Q: What is the target, and where is its site?

A: It is a DUF2383 domain-containing protein from Cystobacterineae. The site is a helical surface mixing hydrophobic, polar and charged side chains. All structures and binding effects here are computed, not measured, and may be mistaken.

Q: Here is the target: MAQSMDSKMLSSLQELLHIDVDAVMLYDAALRSITHPMAEQALMEFRSDHLRHIRELNDCIEQFGGERACIGVNAEQCDLHGFTPIEEGMPLEAVFMALVDGEQITNQTYERILKEEWTPEIRSLIDRNFVDEQRHLLWVLKASRTRMWERDAGVRPDV

And the starting minibinder: SEADKKLFDKLREAAKRPLTKEETLEAVREILAEMERRGEVDSPTVQLAIDDPEVAAEFVERMRQ

I'm thinking about methionine in place of the binder's Leu7, leucine in place of Ala14 and valine in place of Leu32. Worth it?

A: The start has no reliable pose to assign contacts from, but probably, yes: a large gain in binding is predicted. Val32, in helix 2, grazes the target's Leu138, and the other two make no lasting contact, so contacts hardly explain it. All three substitutions enter the running best.

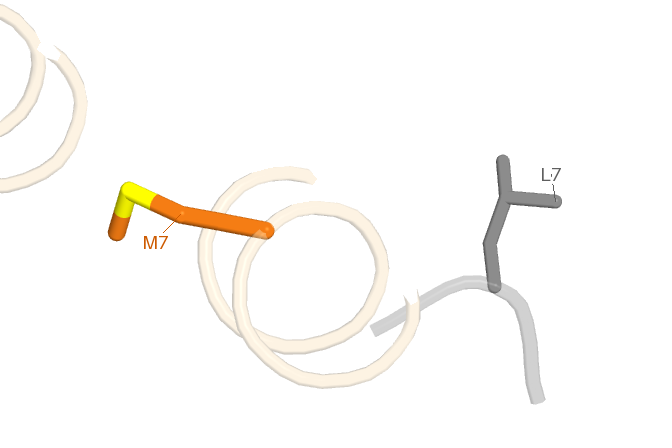
Methionine (orange) in place of Leu7 (gray), with no target residue (blue in other close-ups) near enough to draw. Only one of the repeated predictions is pictured each time, with dashes for its possible hydrogen bonds; a bond that most other predictions lack is treated as absent in the text.

Q: Does leucine in place of Ile50 make a better binder?

A: Ile50, in helix 3, rests against the target's Lys142. Leucine is predicted to make a far worse binder, with no dependable pose. Isoleucine branches nearer the backbone, so shape may matter here.

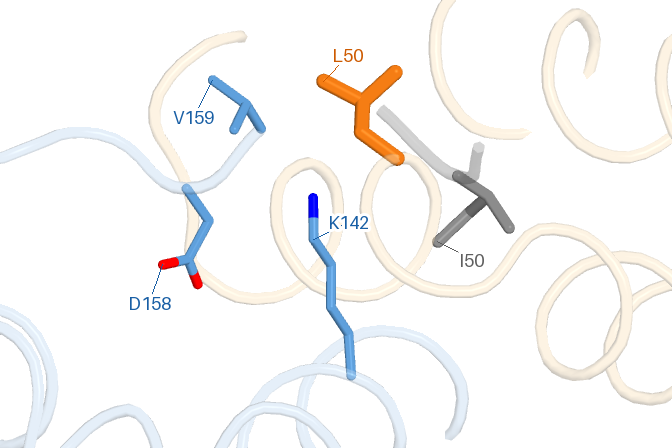
Leucine in place of Ile50, overlaid near target Lys142, Asp158 and Val159.

Q: True or false: glutamine in place of Arg17 strengthens binding.

A: Arg17 sits in a loop without steady target contact. Still, true: predicted binding improves greatly, and Gln17 joins the running best. It makes no steady contact either, but the pose shifts. The binder's Lys5 gains the target's Asp127 and Val131, and Phe8 gains target Arg135, while binder Val28 and Met35 lose packing. The effect seems indirect.

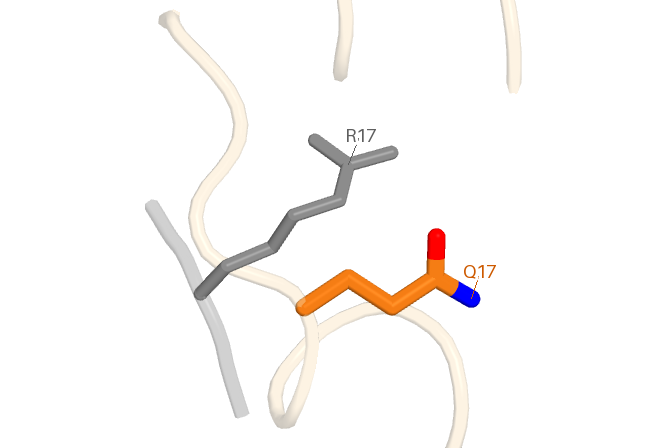
Glutamine in place of Arg17, with no target residue near enough to draw.

Q: Good or bad for binding: leucine in place of Arg62?

A: Arg62, in helix 4, touches the target's Val100 and Leu141, hydrogen-bonds to Gln104 and forms a salt bridge with Asp101. The prediction is neither good nor bad. Leucine retains Gln104 and Leu141, suggesting the bridge is dispensable. The running best keeps arginine.

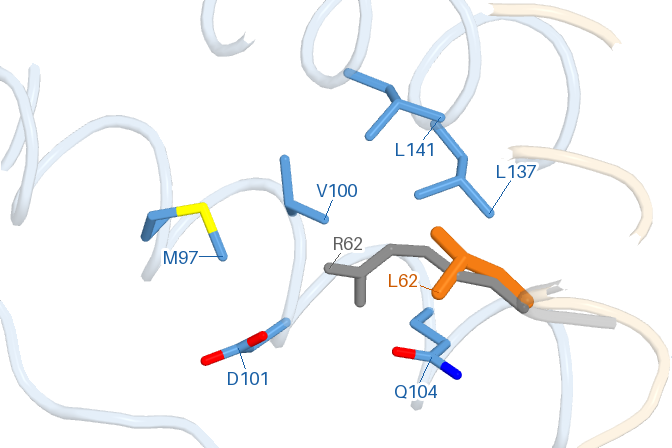
Leucine in place of Arg62, with target Val100, Asp101, Gln104 and Leu141.

Q: Is it worth putting arginine in place of Asp52, alanine in place of Val55 and proline in place of Arg62?

A: Besides Arg62's contacts, Asp52 pairs with the target's Lys142, and Val55 lies against target Leu141 and Lys142. Probably not; predicted binding falls sharply, leaving no trustworthy pose. Charge repulsion, lost packing or proline distorting helix 4 could each contribute.

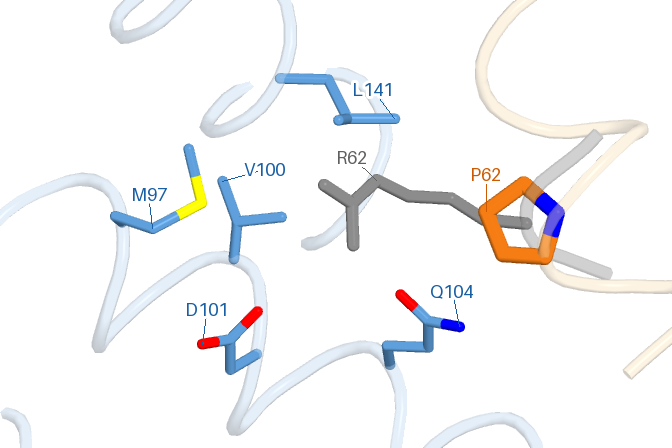
Proline in place of Arg62, overlaid near target Asp101 and Gln104.

Q: Does the binder improve with alanine in place of Lys5, asparagine in place of Phe8 and proline in place of Arg62?

A: In helix 1, Lys5 pairs with target Asp127, and Phe8 covers target Gln134, Arg135 and Leu138; Arg62 holds target Gln104. No, it is predicted to be far worse, with no clear pose. Proline is again suspect, but so is stripping helix 1 of contacts.

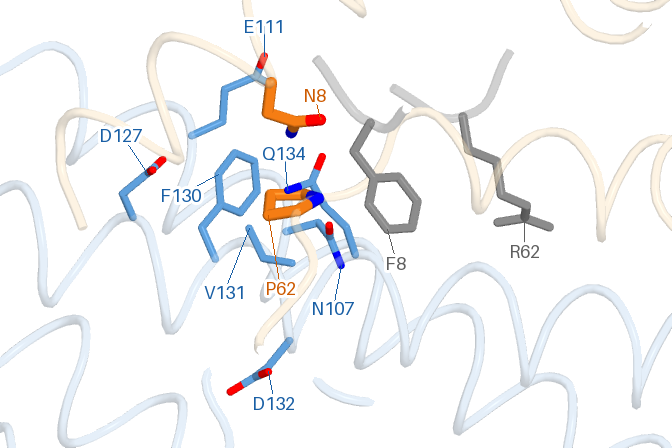
Proline in place of Arg62 and asparagine in place of Phe8, overlaid near target Val131 and Gln134.

Q: True or false: binding strengthens with valine in place of Thr45, arginine in place of Asp51 and alanine in place of Met63.

A: Thr45 touches target Arg135, Met63 touches target Asn107, and Asp51 has no steady partner. False; predicted binding is essentially unchanged, and nothing is kept. Val45 preserves its contact and Ala63 only brushes target Glu111, so these positions seem tolerant.

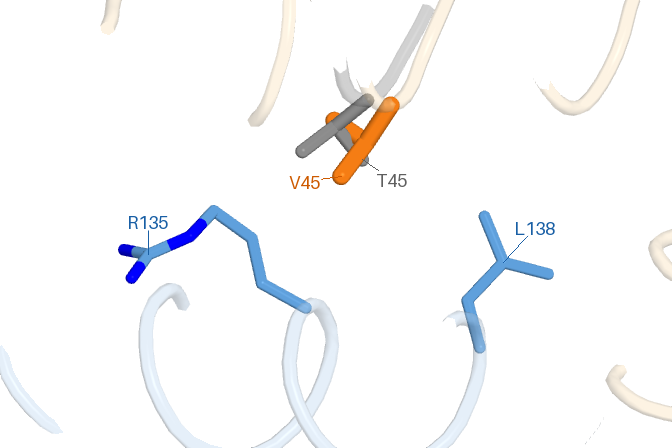
Valine in place of Thr45, with target Arg135 and Leu138.

Q: Good or bad: tryptophan in place of Asp4, isoleucine in place of Lys5 and tyrosine in place of Phe59?

A: Asp4 skims target Val131 and Arg135, Lys5 pairs with target Asp127, and Phe59 nestles among target Gln134, Leu137, Leu138 and Leu141. Bad, by prediction. Trp4 adds packing, but Ile5 loses the salt bridge, and Tyr59 hydrogen-bonds to Gln134 while keeping only Leu137 of the leucines. Either loss might be responsible.

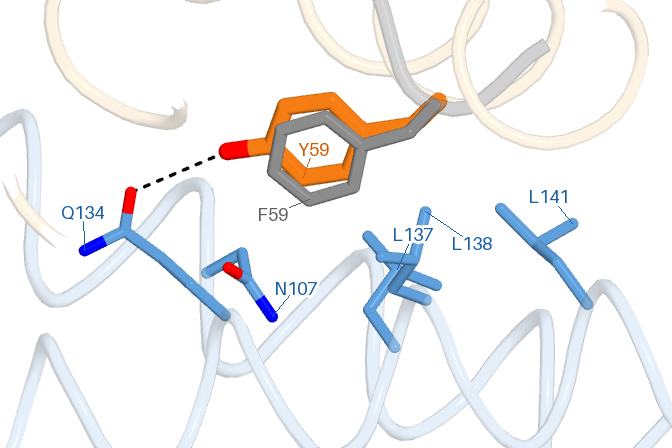
Tyrosine in place of Phe59, with target Gln134, Leu137, Leu138 and Leu141.

Q: How about serine in place of Phe8, isoleucine in place of Asp52 and leucine in place of Phe59? Worth it?

A: Both rings lie on the target around Gln134 and Leu138, and Asp52 pairs with target Lys142. Probably not; binding is predicted to fall. Ser8 hydrogen-bonds to Gln134 but leaves Leu138, Ile52 cannot form the bridge, and Leu59 misses target Leu141. Lost coverage and charge pairing plausibly add up.

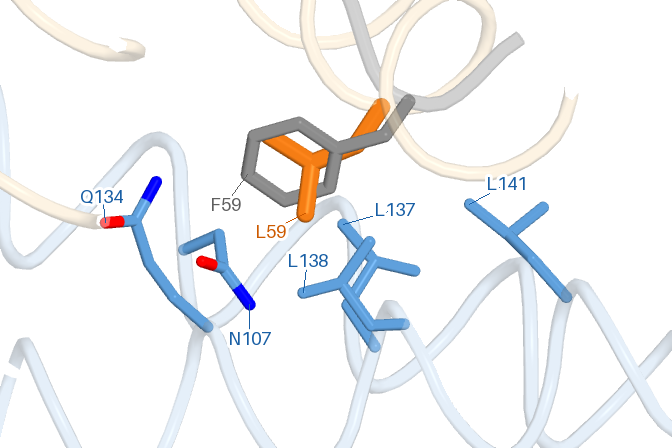
Leucine in place of Phe59, with target Leu137, Leu138 and Leu141.

Q: Does glycine in place of Asp4 make a better binder?

A: Asp4 only grazes target Val131 and Arg135. No, a far worse one is predicted. The pose shifts, Lys5 loses target Asp127 and Val131, and Phe8 loses target Gln134. Flexible glycine may loosen helix 1, which positions both side chains.

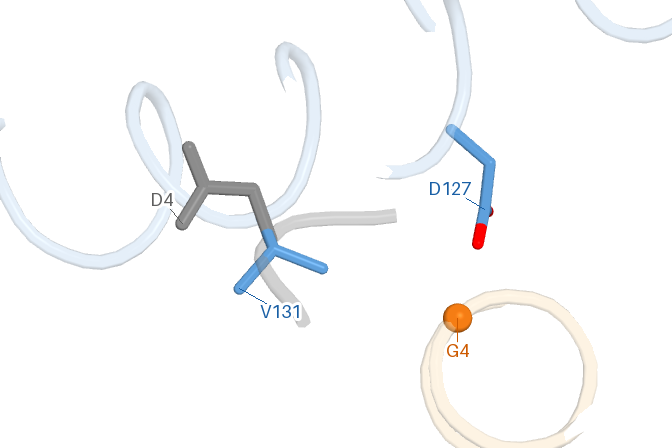
Glycine in place of Asp4, overlaid near target Asp127 and Val131.

Q: True or false: alanine in place of Arg12, glutamate in place of Leu48 and isoleucine in place of Phe59 strengthen binding.

A: Arg12 engages target Glu111, Phe130 and Gln134; Leu48 meets target Leu138, Trp139 and Lys142; Phe59 covers the leucine patch. False; predicted binding weakens. Ala12 loses its partners, Glu48 loses Trp139, and Ile59 keeps only target Leu137 and Leu138. Thinner packing and a charge beside Leu138 are plausible causes.

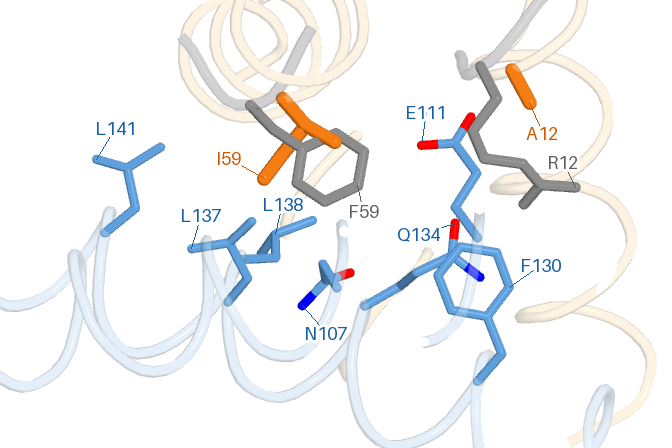
Isoleucine in place of Phe59 and alanine in place of Arg12, with target Glu111, Phe130 and Leu138.

Q: Good or bad: tryptophan in place of Val55?

A: Val55 fits against target Leu141 and Lys142. Bad, the prediction says. Trp55 reaches target Lys142, Arg145 and Thr146, but both it and the binder's Phe59 lose Leu141. The ring is probably too bulky for this spot.

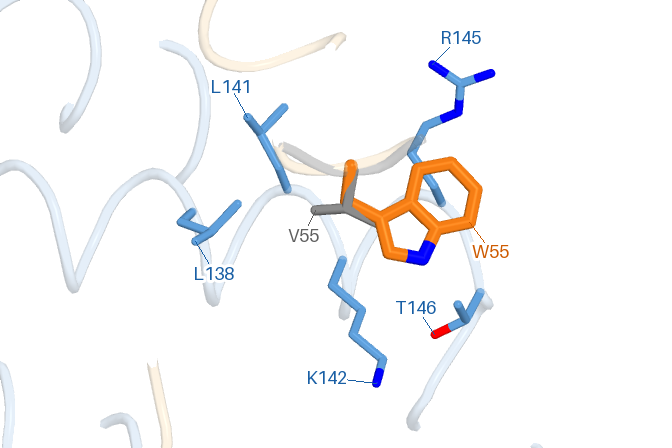
Tryptophan in place of Val55, with target Leu141, Lys142, Arg145 and Thr146.

Q: Is it worth putting glutamate in place of Asp4, serine in place of Thr45 and isoleucine in place of Val55?

A: Asp4 and Thr45 border target Arg135, and Val55 meets target Leu141 and Lys142. Not for binding; no change is expected, and the running best stands. Glu4 forms a salt bridge with Arg135 and Ile55 adds target Arg145, but Ser45 packs less and Phe59 loses Leu141. Gains and losses may cancel.

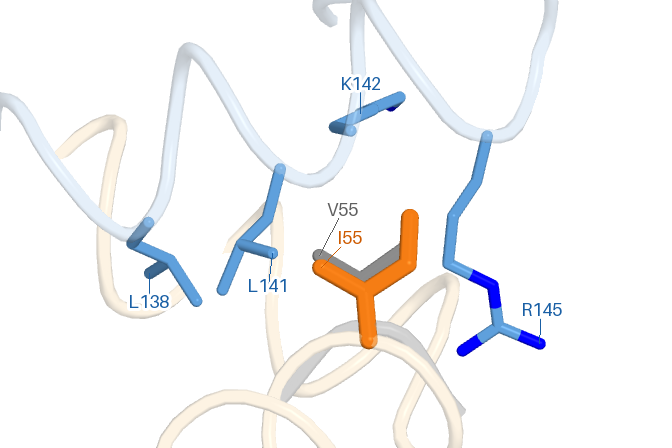
Isoleucine in place of Val55, with target Leu141, Lys142 and Arg145.

Q: Does the binder improve with alanine in place of Val55, proline in place of Glu58 and asparagine in place of Met63?

A: Val55 and Glu58 touch target Leu141, Glu58 pairs with target Arg145, and Met63 meets target Asn107. No, predicted binding is far worse, and no convincing pose emerges. Proline may disrupt helix 4, though this trial cannot single it out.

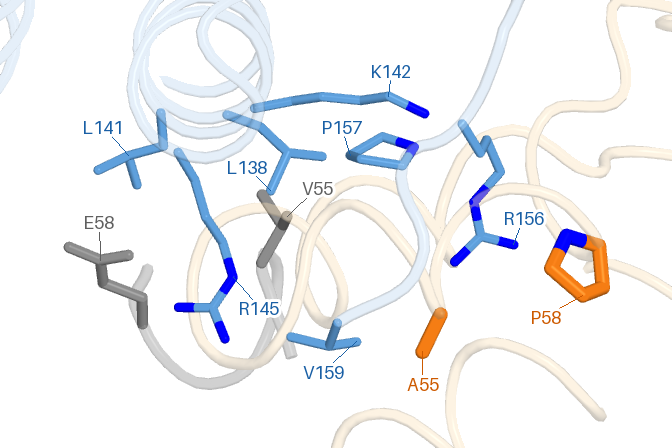
Alanine in place of Val55 and proline in place of Glu58, overlaid near target Leu141 and Arg145.

Q: True or false: tyrosine in place of both Arg12 and Asp52, with tryptophan in place of Ala56, strengthens binding.

A: Arg12 and Asp52 pair with target Glu111 and Lys142 respectively, and Ala56 brushes target Leu138. False; predicted binding drops steeply and the pose becomes uncertain. Tyrosine cannot make either salt bridge, and tryptophan may crowd the interface.

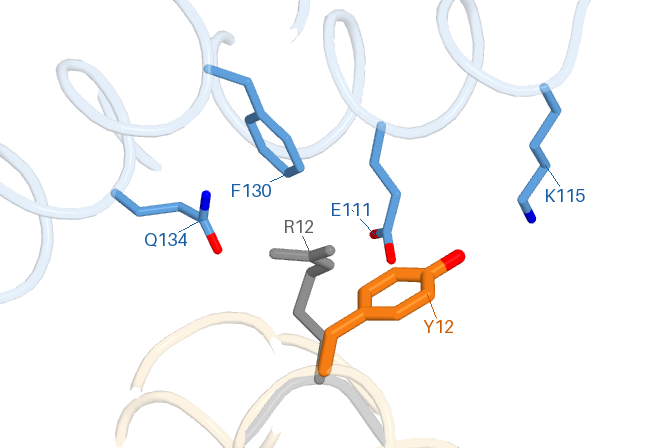
Tyrosine in place of Arg12, overlaid near target Glu111, Phe130 and Gln134.

Q: Good or bad: leucine in place of Arg12, threonine in place of Ala56 and isoleucine in place of Glu58?

A: Arg12 and Glu58 bridge to target Glu111 and Arg145, with Ala56 beside target Leu138. Very bad, by prediction, with no reliable pose. Removing both charges may be responsible, or adding beta-branched residues, which suit helices poorly.

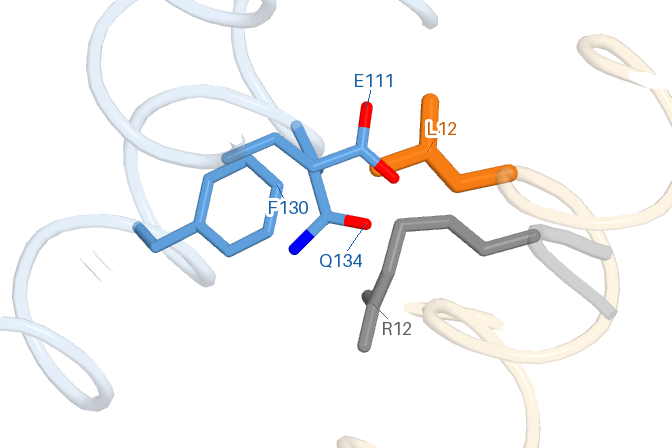
Leucine in place of Arg12, overlaid near target Glu111, Phe130 and Gln134.

Q: I'm thinking about glutamate in place of Arg38, isoleucine in place of Val55 and methionine in place of Phe59. Worth it?

A: Arg38 has no steady partner, while Val55 and Phe59 share the target's leucine patch. Not for binding; little change is expected, and none is kept. Met59 holds target Gln134, Leu137 and Leu138, and Ile55 adds target Arg145. That packing may offset the salt bridges lost by binder Arg12 and Arg62.

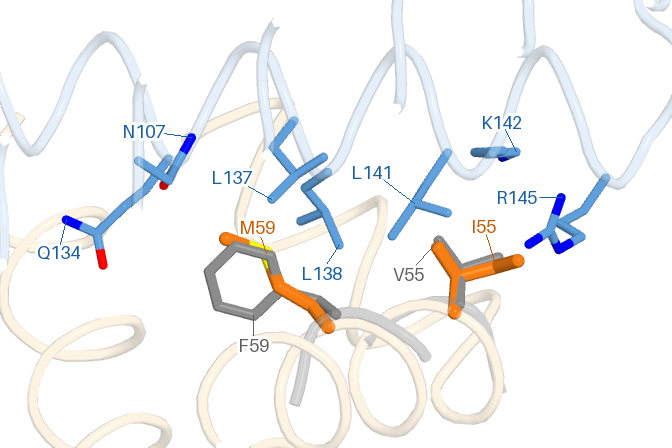
Methionine in place of Phe59 and isoleucine in place of Val55, with target Leu137, Leu138 and Arg145.

Q: Which design comes out best?

A: The one carrying Met7, Leu14, Gln17 and Val32, predicted to bind far better than the start: SEADKKMFDKLRELAKQPLTKEETLEAVREIVAEMERRGEVDSPTVQLAIDDPEVAAEFVERMRQ

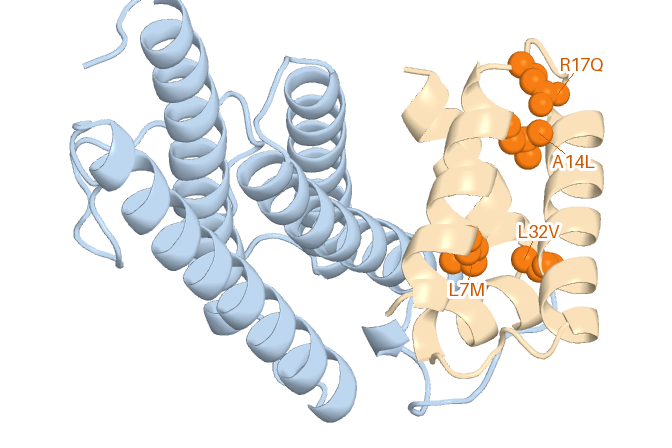
The whole complex, target pale blue and binder pale orange, with side chains changed from the start as orange spheres.

Q: What does this target want from a binder?

A: The predictions favor hydrophobic cover around the target's Leu137, Leu138 and Leu141, supplied by the binder's Phe8, Leu48, Val55 and Phe59. Isoleucine at 55 and methionine at 59 appear tolerable. Around them, binder Lys5, Arg12, Asp52 and Glu58 meet opposite charges on target Asp127, Glu111, Lys142 and Arg145, though no trial isolates these pairs. Binder position 62 accepts arginine or leucine.

The predicted gains come from substitutions with little or no target contact, perhaps by changing how the helices sit. The predictions disfavor glycine at binder position 4, leucine at 50 and tryptophan at 55. Less certainly, since other substitutions accompany them, they disfavor proline in helix 4 and polar replacements in the hydrophobic center.